Designing a minibinder for a Schleiferilactobacillus cysteine desulfurase

The target was a cysteine desulfurase from Schleiferilactobacillus.

Target sequence: MAIKPVAKVTGDSVSYKLSAGIKRYALMDVGFQETRAGNFQYDRSLSTEGPYSPSFRLKITIAKDFSGLQMTTTDVSGLRAVNIFQKKETQGAVEQYHFLIDNLIERDILEPVK

Starting binder: SREKMKRLKKILFDEMKIRFEEFVKINKGEDVSDELAESVLFSKFNDALQELLDSYEASKDEIDELEAYMAEQGEVFFKEFLKRKAAAQ

Backbone model:
Amino acid sequence: MAIKPVAKVTGDSVSYKLSAGIKRYALMDVGFQETRAGNFQYDRSLSTEGPYSPSFRLKITIAKDFSGLQMTTTDVSGLRAVNIFQKKETQGAVEQYHFLIDNLIERDILEPVK
Amino acid sequence: SREKMKRLKKILFDEMKIRFEEFVKINKGEDVSDELAESVLFSKFNDALQELLDSYEASKDEIDELEAYMAEQGEVFFKEFLKRKAAAQ
């Protein structure tokens, strides 16, 4: 199932739902892009900088009617499934992930589900 | 039109299948959880839908129908992944 009311990145202990106060303009402000289907996509690097660090991606898709979201982490190709919490080549990715999620919470886009 | 929608669904299905087979190939031999596989697959299926919509004109109703079709077929592909994973044990 693609988009669900509650989503979790594999390996994370916390699930997220859309904030009750979510607004389209807030999505644009934090860097979501509206797709041709009308959904909203967020695609960010989880690299901690440095030319030798592995590069991973966080992708979040939010349904146009705000019914739910999808979250995933991959390599740069978008095809290799990556669990960033397994702590191998992903040391800095977890820190960057939390930084990005905290910003989305602060901007009233996501809220944690216990 | 009905003929247009049949053509677009065929194109979308074929693009989804390509991405599905690429996913299976790239992740062969990896211990990928069911949740992680589902999230990555649907991310790629959404990409396929977006590329189709960038290439072909479609009304709001046609886009909604294509999105529903993608979700339905995506579930079929995900179940195929689970079946292949179980068979590899």

Every structure and binding outcome here was predicted from a modeled interface rather than measured.

1. S39→Q and F42→K in the binder: predicted binding deteriorated sharply versus the parent sequence (the best design so far, here the starting binder). In the parent's second helix, S39 hydrogen-bonded to target T72 and, through its backbone, Q70, while F42 rested against target A2. The variant could not be placed reliably. A longer side chain at 39 or a charge replacing the ring at 42 may have spoiled the fit.

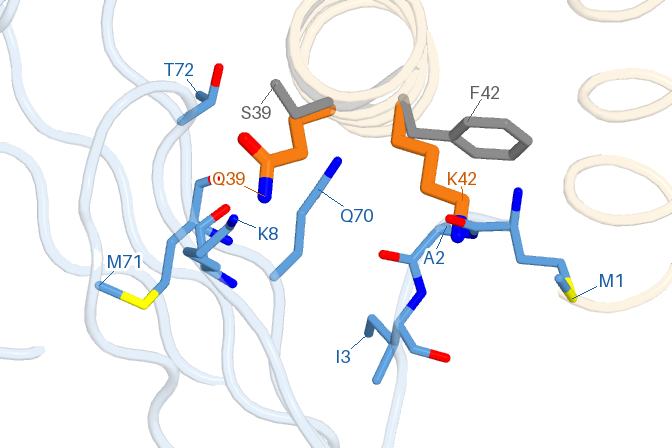
S39→Q and F42→K laid onto the parent's pose, with old side chains in gray, new ones in orange and target residues, including A2, Q70 and T72, in blue. Dashes in these pictures mark polar contacts in a single prediction; the description keeps to bonds found in a majority of the models.

2. S39→A and Q50→R were computed against the parent sequence, and the outcome was strongly negative for binding. Alanine removed the hydroxyl near target T72. Binder Q50 had lain against target T35 and R36, so arginine may have brought like charges together. Without a dependable model of the complex, neither explanation could be checked.

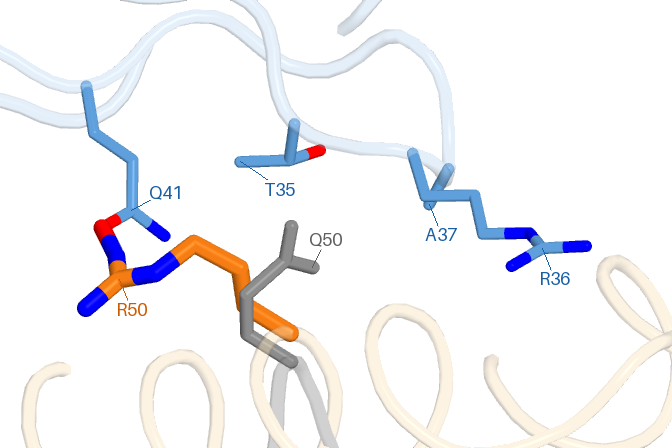
Q50→R beside target T35, R36, A37 and Q41.

3. Carrying G29→I, the binder formed a predicted interaction with the target that roughly matched that of the parent sequence. Neither residue made lasting contact from this binder loop, so the added hydrophobic bulk probably had nothing to bury itself against. The glycine stayed.

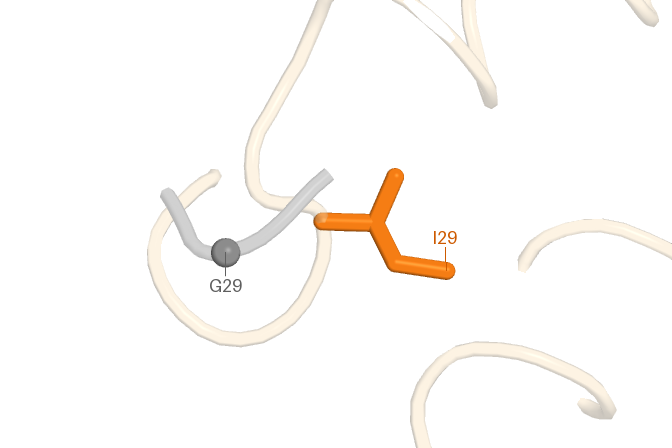
G29→I, with the old binder laid onto the new pose and no target residue near enough to draw.

4. E38→H and F42→N: modeled binding fell far below that of the parent sequence. Binder E38 had hydrogen-bonded to the backbone of target M1, and F42 had covered target A2. No trustworthy pose emerged for the variant. Together, the replacements may have loosened the hold on the start of the target chain.

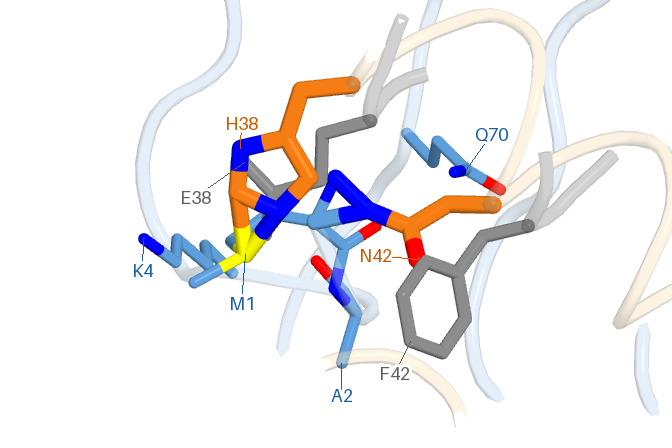
E38→H and F42→N near target M1, A2, K4 and Q70.

5. Q50→N was compared with the parent sequence, and the computed outcome was strongly positive for binding. Asparagine kept the contact with target T35, gave up packing against R36, and hydrogen-bonded to the backbone of A37 instead of R36. Binder A71 also gained contact with target M1. The same amide on a side chain one carbon shorter apparently suited this target loop better. This variant became the parent.

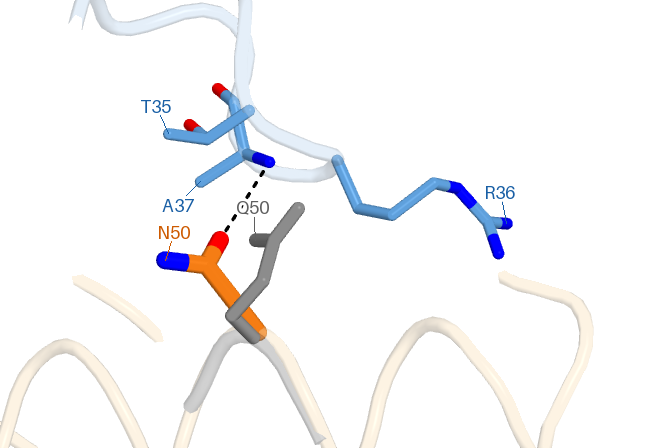
Q50→N beside target T35, R36 and A37.

6. With S39→Q and N46→Q, the binder's predicted interaction was weaker than that of the parent sequence. Q39 traded serine's packing and hydrogen bond with target T72 for hydrogen bonds to target T10 and the K8 backbone, while position 46 remained peripheral. Binder N50 switched its bond from target A37 to Q41, and binder E38 gained one to target M1. The new bonds seemingly did not make up for those lost.

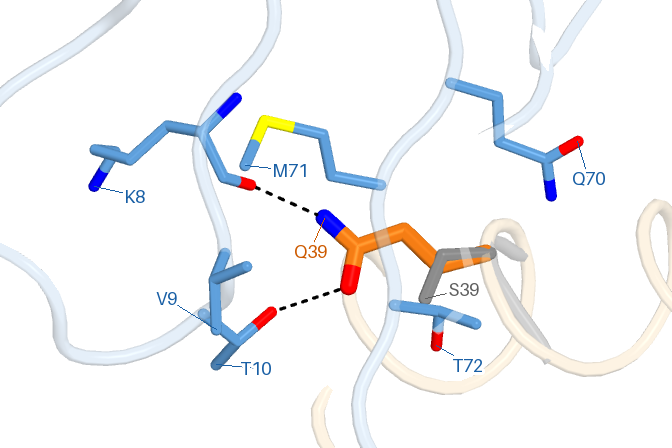
S39→Q among target K8, T10, Q70 and T72.

7. V40→F and S43→Q: predicted binding dropped steeply relative to the parent sequence. Binder V40 had nestled among target T74, L79 and A81, while S43 only grazed target K59, Q70 and T72. Both replacements added bulk, so crowding was plausible, but the variant's placement was too uncertain to show it.

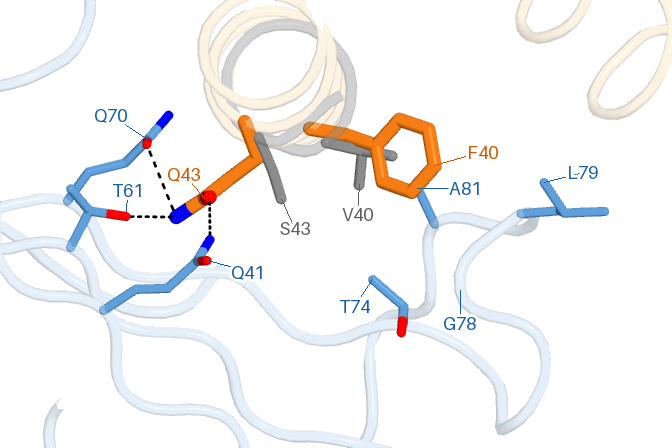
V40→F and S43→Q near target Q41, Q70, T74, L79 and A81.

8. S43→N and A71→D, computed against the parent sequence, came out positive for binding. N43 extended toward target Q41 and T61, though all its contacts were faint. In the binder's third helix, D71 only brushed target M1, where alanine had packed. An amide may have suited the polar target strands opposite position 43, but the contacts did not clearly explain the gain. Both replacements were carried forward.

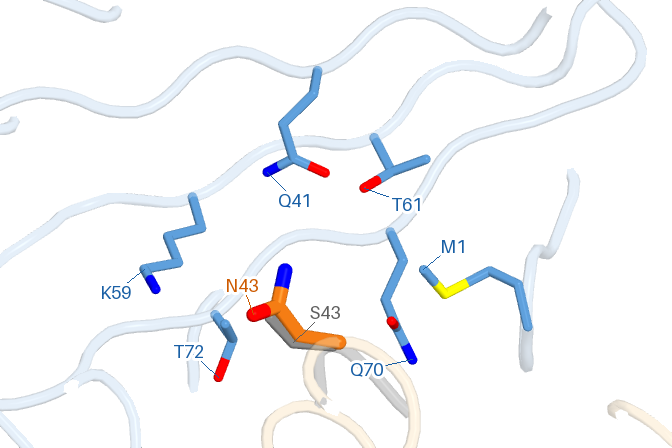
S43→N with target Q41, K59, T61, Q70 and T72.

9. Carrying E67→R, the binder formed a modeled interaction much weaker than that of the parent sequence. E67 had made a hydrogen bond to target N39 and a salt bridge to target K64. Arginine lost both and bonded to the target's A37 backbone instead. Among other shifts, binder D64 also lost its bridge to K64. Reversing the charge probably disrupted an acidic patch matched to that lysine.

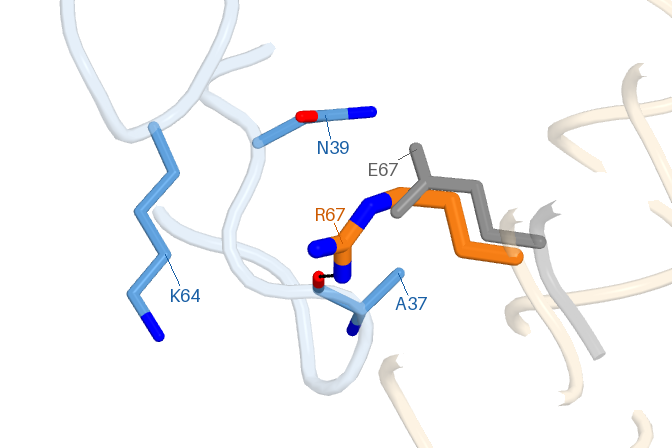
E67→R beside target A37, N39 and K64.

10. V40→Y and L53→F: predicted binding worsened greatly versus the parent sequence. Tyrosine kept valine's contacts, reached target R80 and hydrogen-bonded to the backbone of target G78 and L79. However, binder E22 and N27 lost contacts with L79, and binder V32 left target A81. F53 stayed on target R36 but lost leucine's contact with A37. The large rings may have made their own contacts at their neighbors' expense.

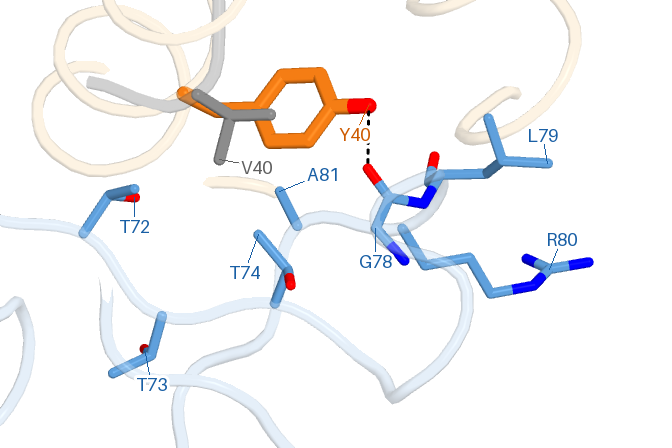
V40→Y among target T74, G78, L79, R80 and A81.

11. For N27→I and D54→W against the parent sequence, the computed outcome was heavily negative for binding. Binder N27 had hydrogen-bonded to the backbone of target L79 and A81, and D54 had formed a salt bridge with target R36. The variant gave no reliable pose. Isoleucine's side chain cannot hydrogen-bond and tryptophan has no charge, so either replacement could have been costly.

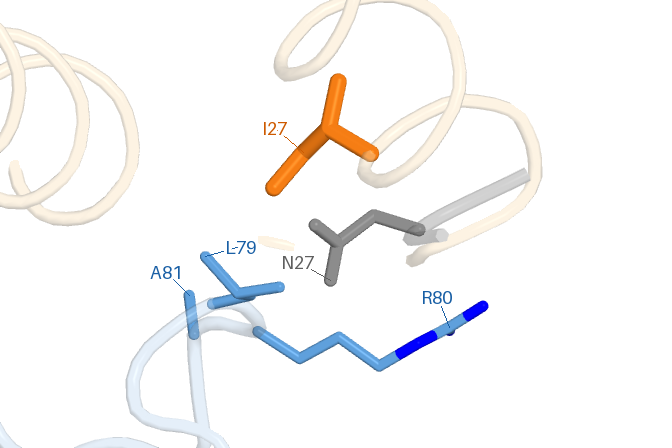
N27→I beside target L79, R80 and A81.

12. With N50→Q, the binder's predicted interaction was far weaker than that of the parent sequence. The restored glutamine still touched target T35 and bonded to the backbone of both R36 and A37. Binder L53 gained a backbone hydrogen bond to R36, while binder D54 stopped packing against it. As in step 5, asparagine was favored, suggesting that side-chain length mattered more here than extra hydrogen bonds.

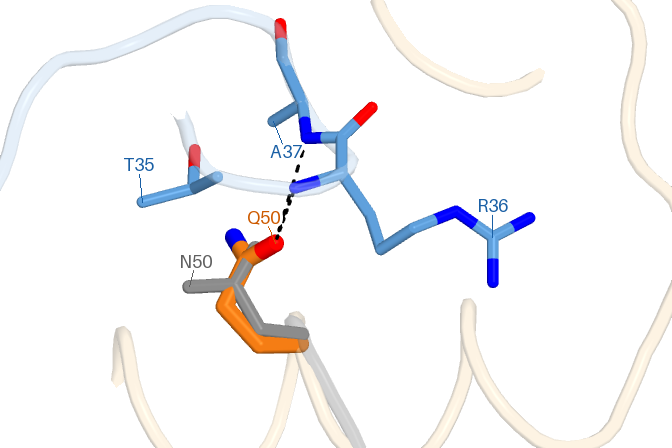
N50→Q beside target T35, R36 and A37.

13. F23→V and N27→Q: modeled binding declined sharply from that of the parent sequence. Q27 kept the bond to the backbone of target L79 but merely leaned on A81, and V23 lost phenylalanine's light touch on A81. Binder S39 and V40 lost packing against target T72 and T74, respectively, although binder S33 gained a hydrogen bond to target T10. Changes in the first helix may thus have unsettled the second.

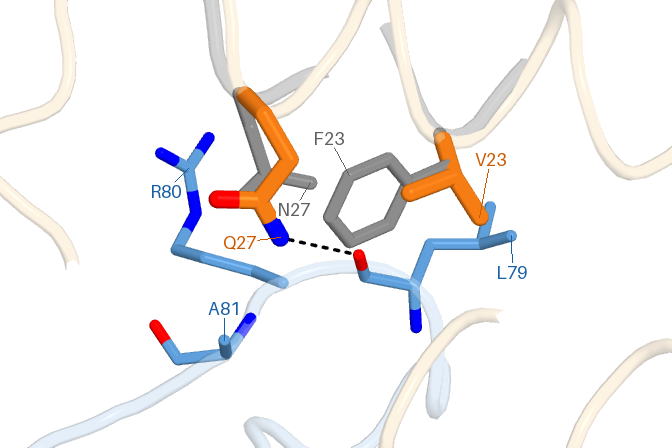
F23→V and N27→Q near target L79, R80 and A81.

14. S33→A and K44→L were computed against the parent sequence, with a positive outcome for binding. Binder K44 had lain against target L79 with its charge close to target K59. Leucine kept the L79 contact without the charge, plausibly relieving repulsion. Position 33 only skimmed target T10 before and after, while binder E35 gained packing there. Neither replacement was tested alone, and both joined the parent.

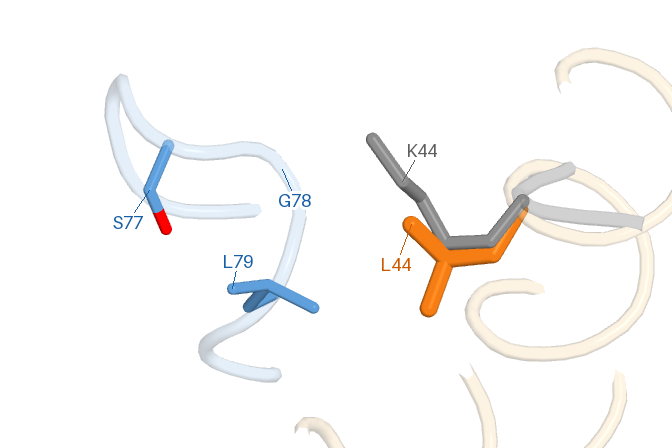
K44→L beside target S77, G78 and L79.

15. Carrying K17→E and N46→S, the binder was predicted to engage the target about as well as the parent sequence did. Position 17 had no persistent contact with either charge, and serine gave up only a glancing approach to target Q70. Binder N43 gained packing against target K59, with no evident benefit. Neither replacement was kept.

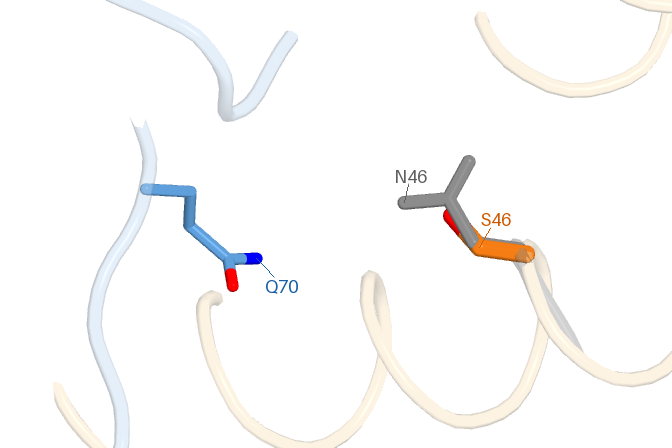
N46→S near target Q70.

16. K60→E: predicted binding held steady versus the parent sequence. Neither residue made sustained contact with the target from this site in the third helix. Binder E67 lost its salt bridge to target K64 at no clear cost, suggesting that the drop in step 9 involved more than that bridge. The parent was unchanged.

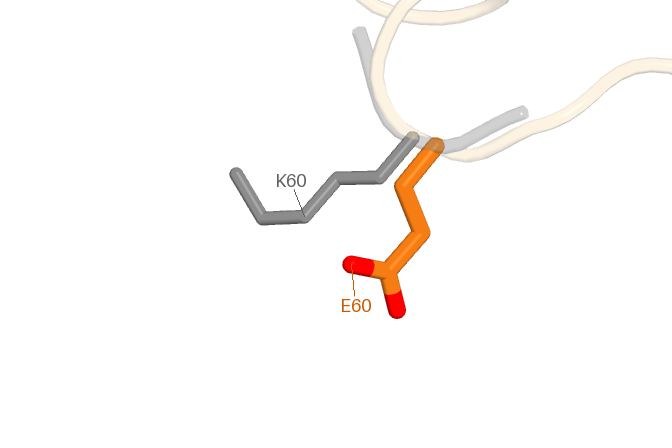
K60→E, with no target residue near enough to draw.

17. F42→L and E75→N, computed against the parent sequence, were essentially flat for binding. L42 stayed against target M1 and exchanged contact with target A2 for Q70. N75 preserved the hydrogen bond to the M1 backbone and also rested against that residue. Each seemed able to do much of its predecessor's job, but neither was adopted.

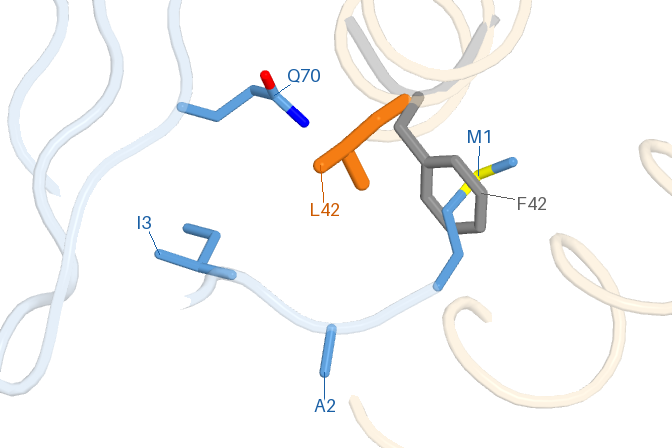
F42→L among target M1, A2, I3 and Q70.

The best design overall came from step 14. It carried S33→A, S43→N, K44→L, Q50→N and A71→D, and its predicted binding was far better than that of the starting binder. In its confidently modeled interface, binder N43 hydrogen-bonded to target Q41.

Final binder: SREKMKRLKKILFDEMKIRFEEFVKINKGEDVADELAESVLFNLFNDALNELLDSYEASKDEIDELEAYMDEQGEVFFKEFLKRKAAAQ

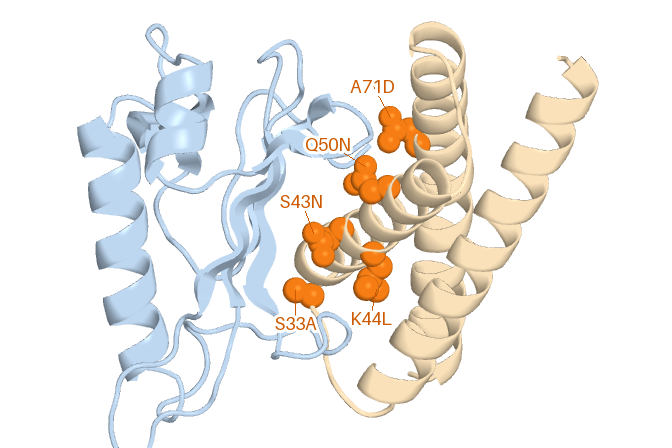
The final complex, with the target in pale blue, the binder in pale orange and side chains that differ from the start as orange spheres.

Against this target, the predictions most clearly favored asparagine over glutamine at binder position 50, where it met target T35 and the A37 backbone. Nearby, the best design held target R36 with a leucine at 53 and an aspartate at 54, and faced target K64 with acids at 64 and 67.

Around target L79 to A81, the favored arrangement combined backbone hydrogen bonds from binder N27 with aliphatic side chains at 26, 32, 36, 40 and 44. The target's polar strands were met by the binder's compact S39 and N43, and target M1 by a hydrophobic residue at 42 and a hydrogen-bonding one at 75. These preferences were less certain, resting on paired replacements or on contacts alone.

The predictions disfavored arginine at 67, along with paired changes that put an aromatic ring at 40, made 42 polar or charged, or replaced N27 or S39. Overall, they favored modestly sized side chains and compatible charges that left neighboring contacts intact.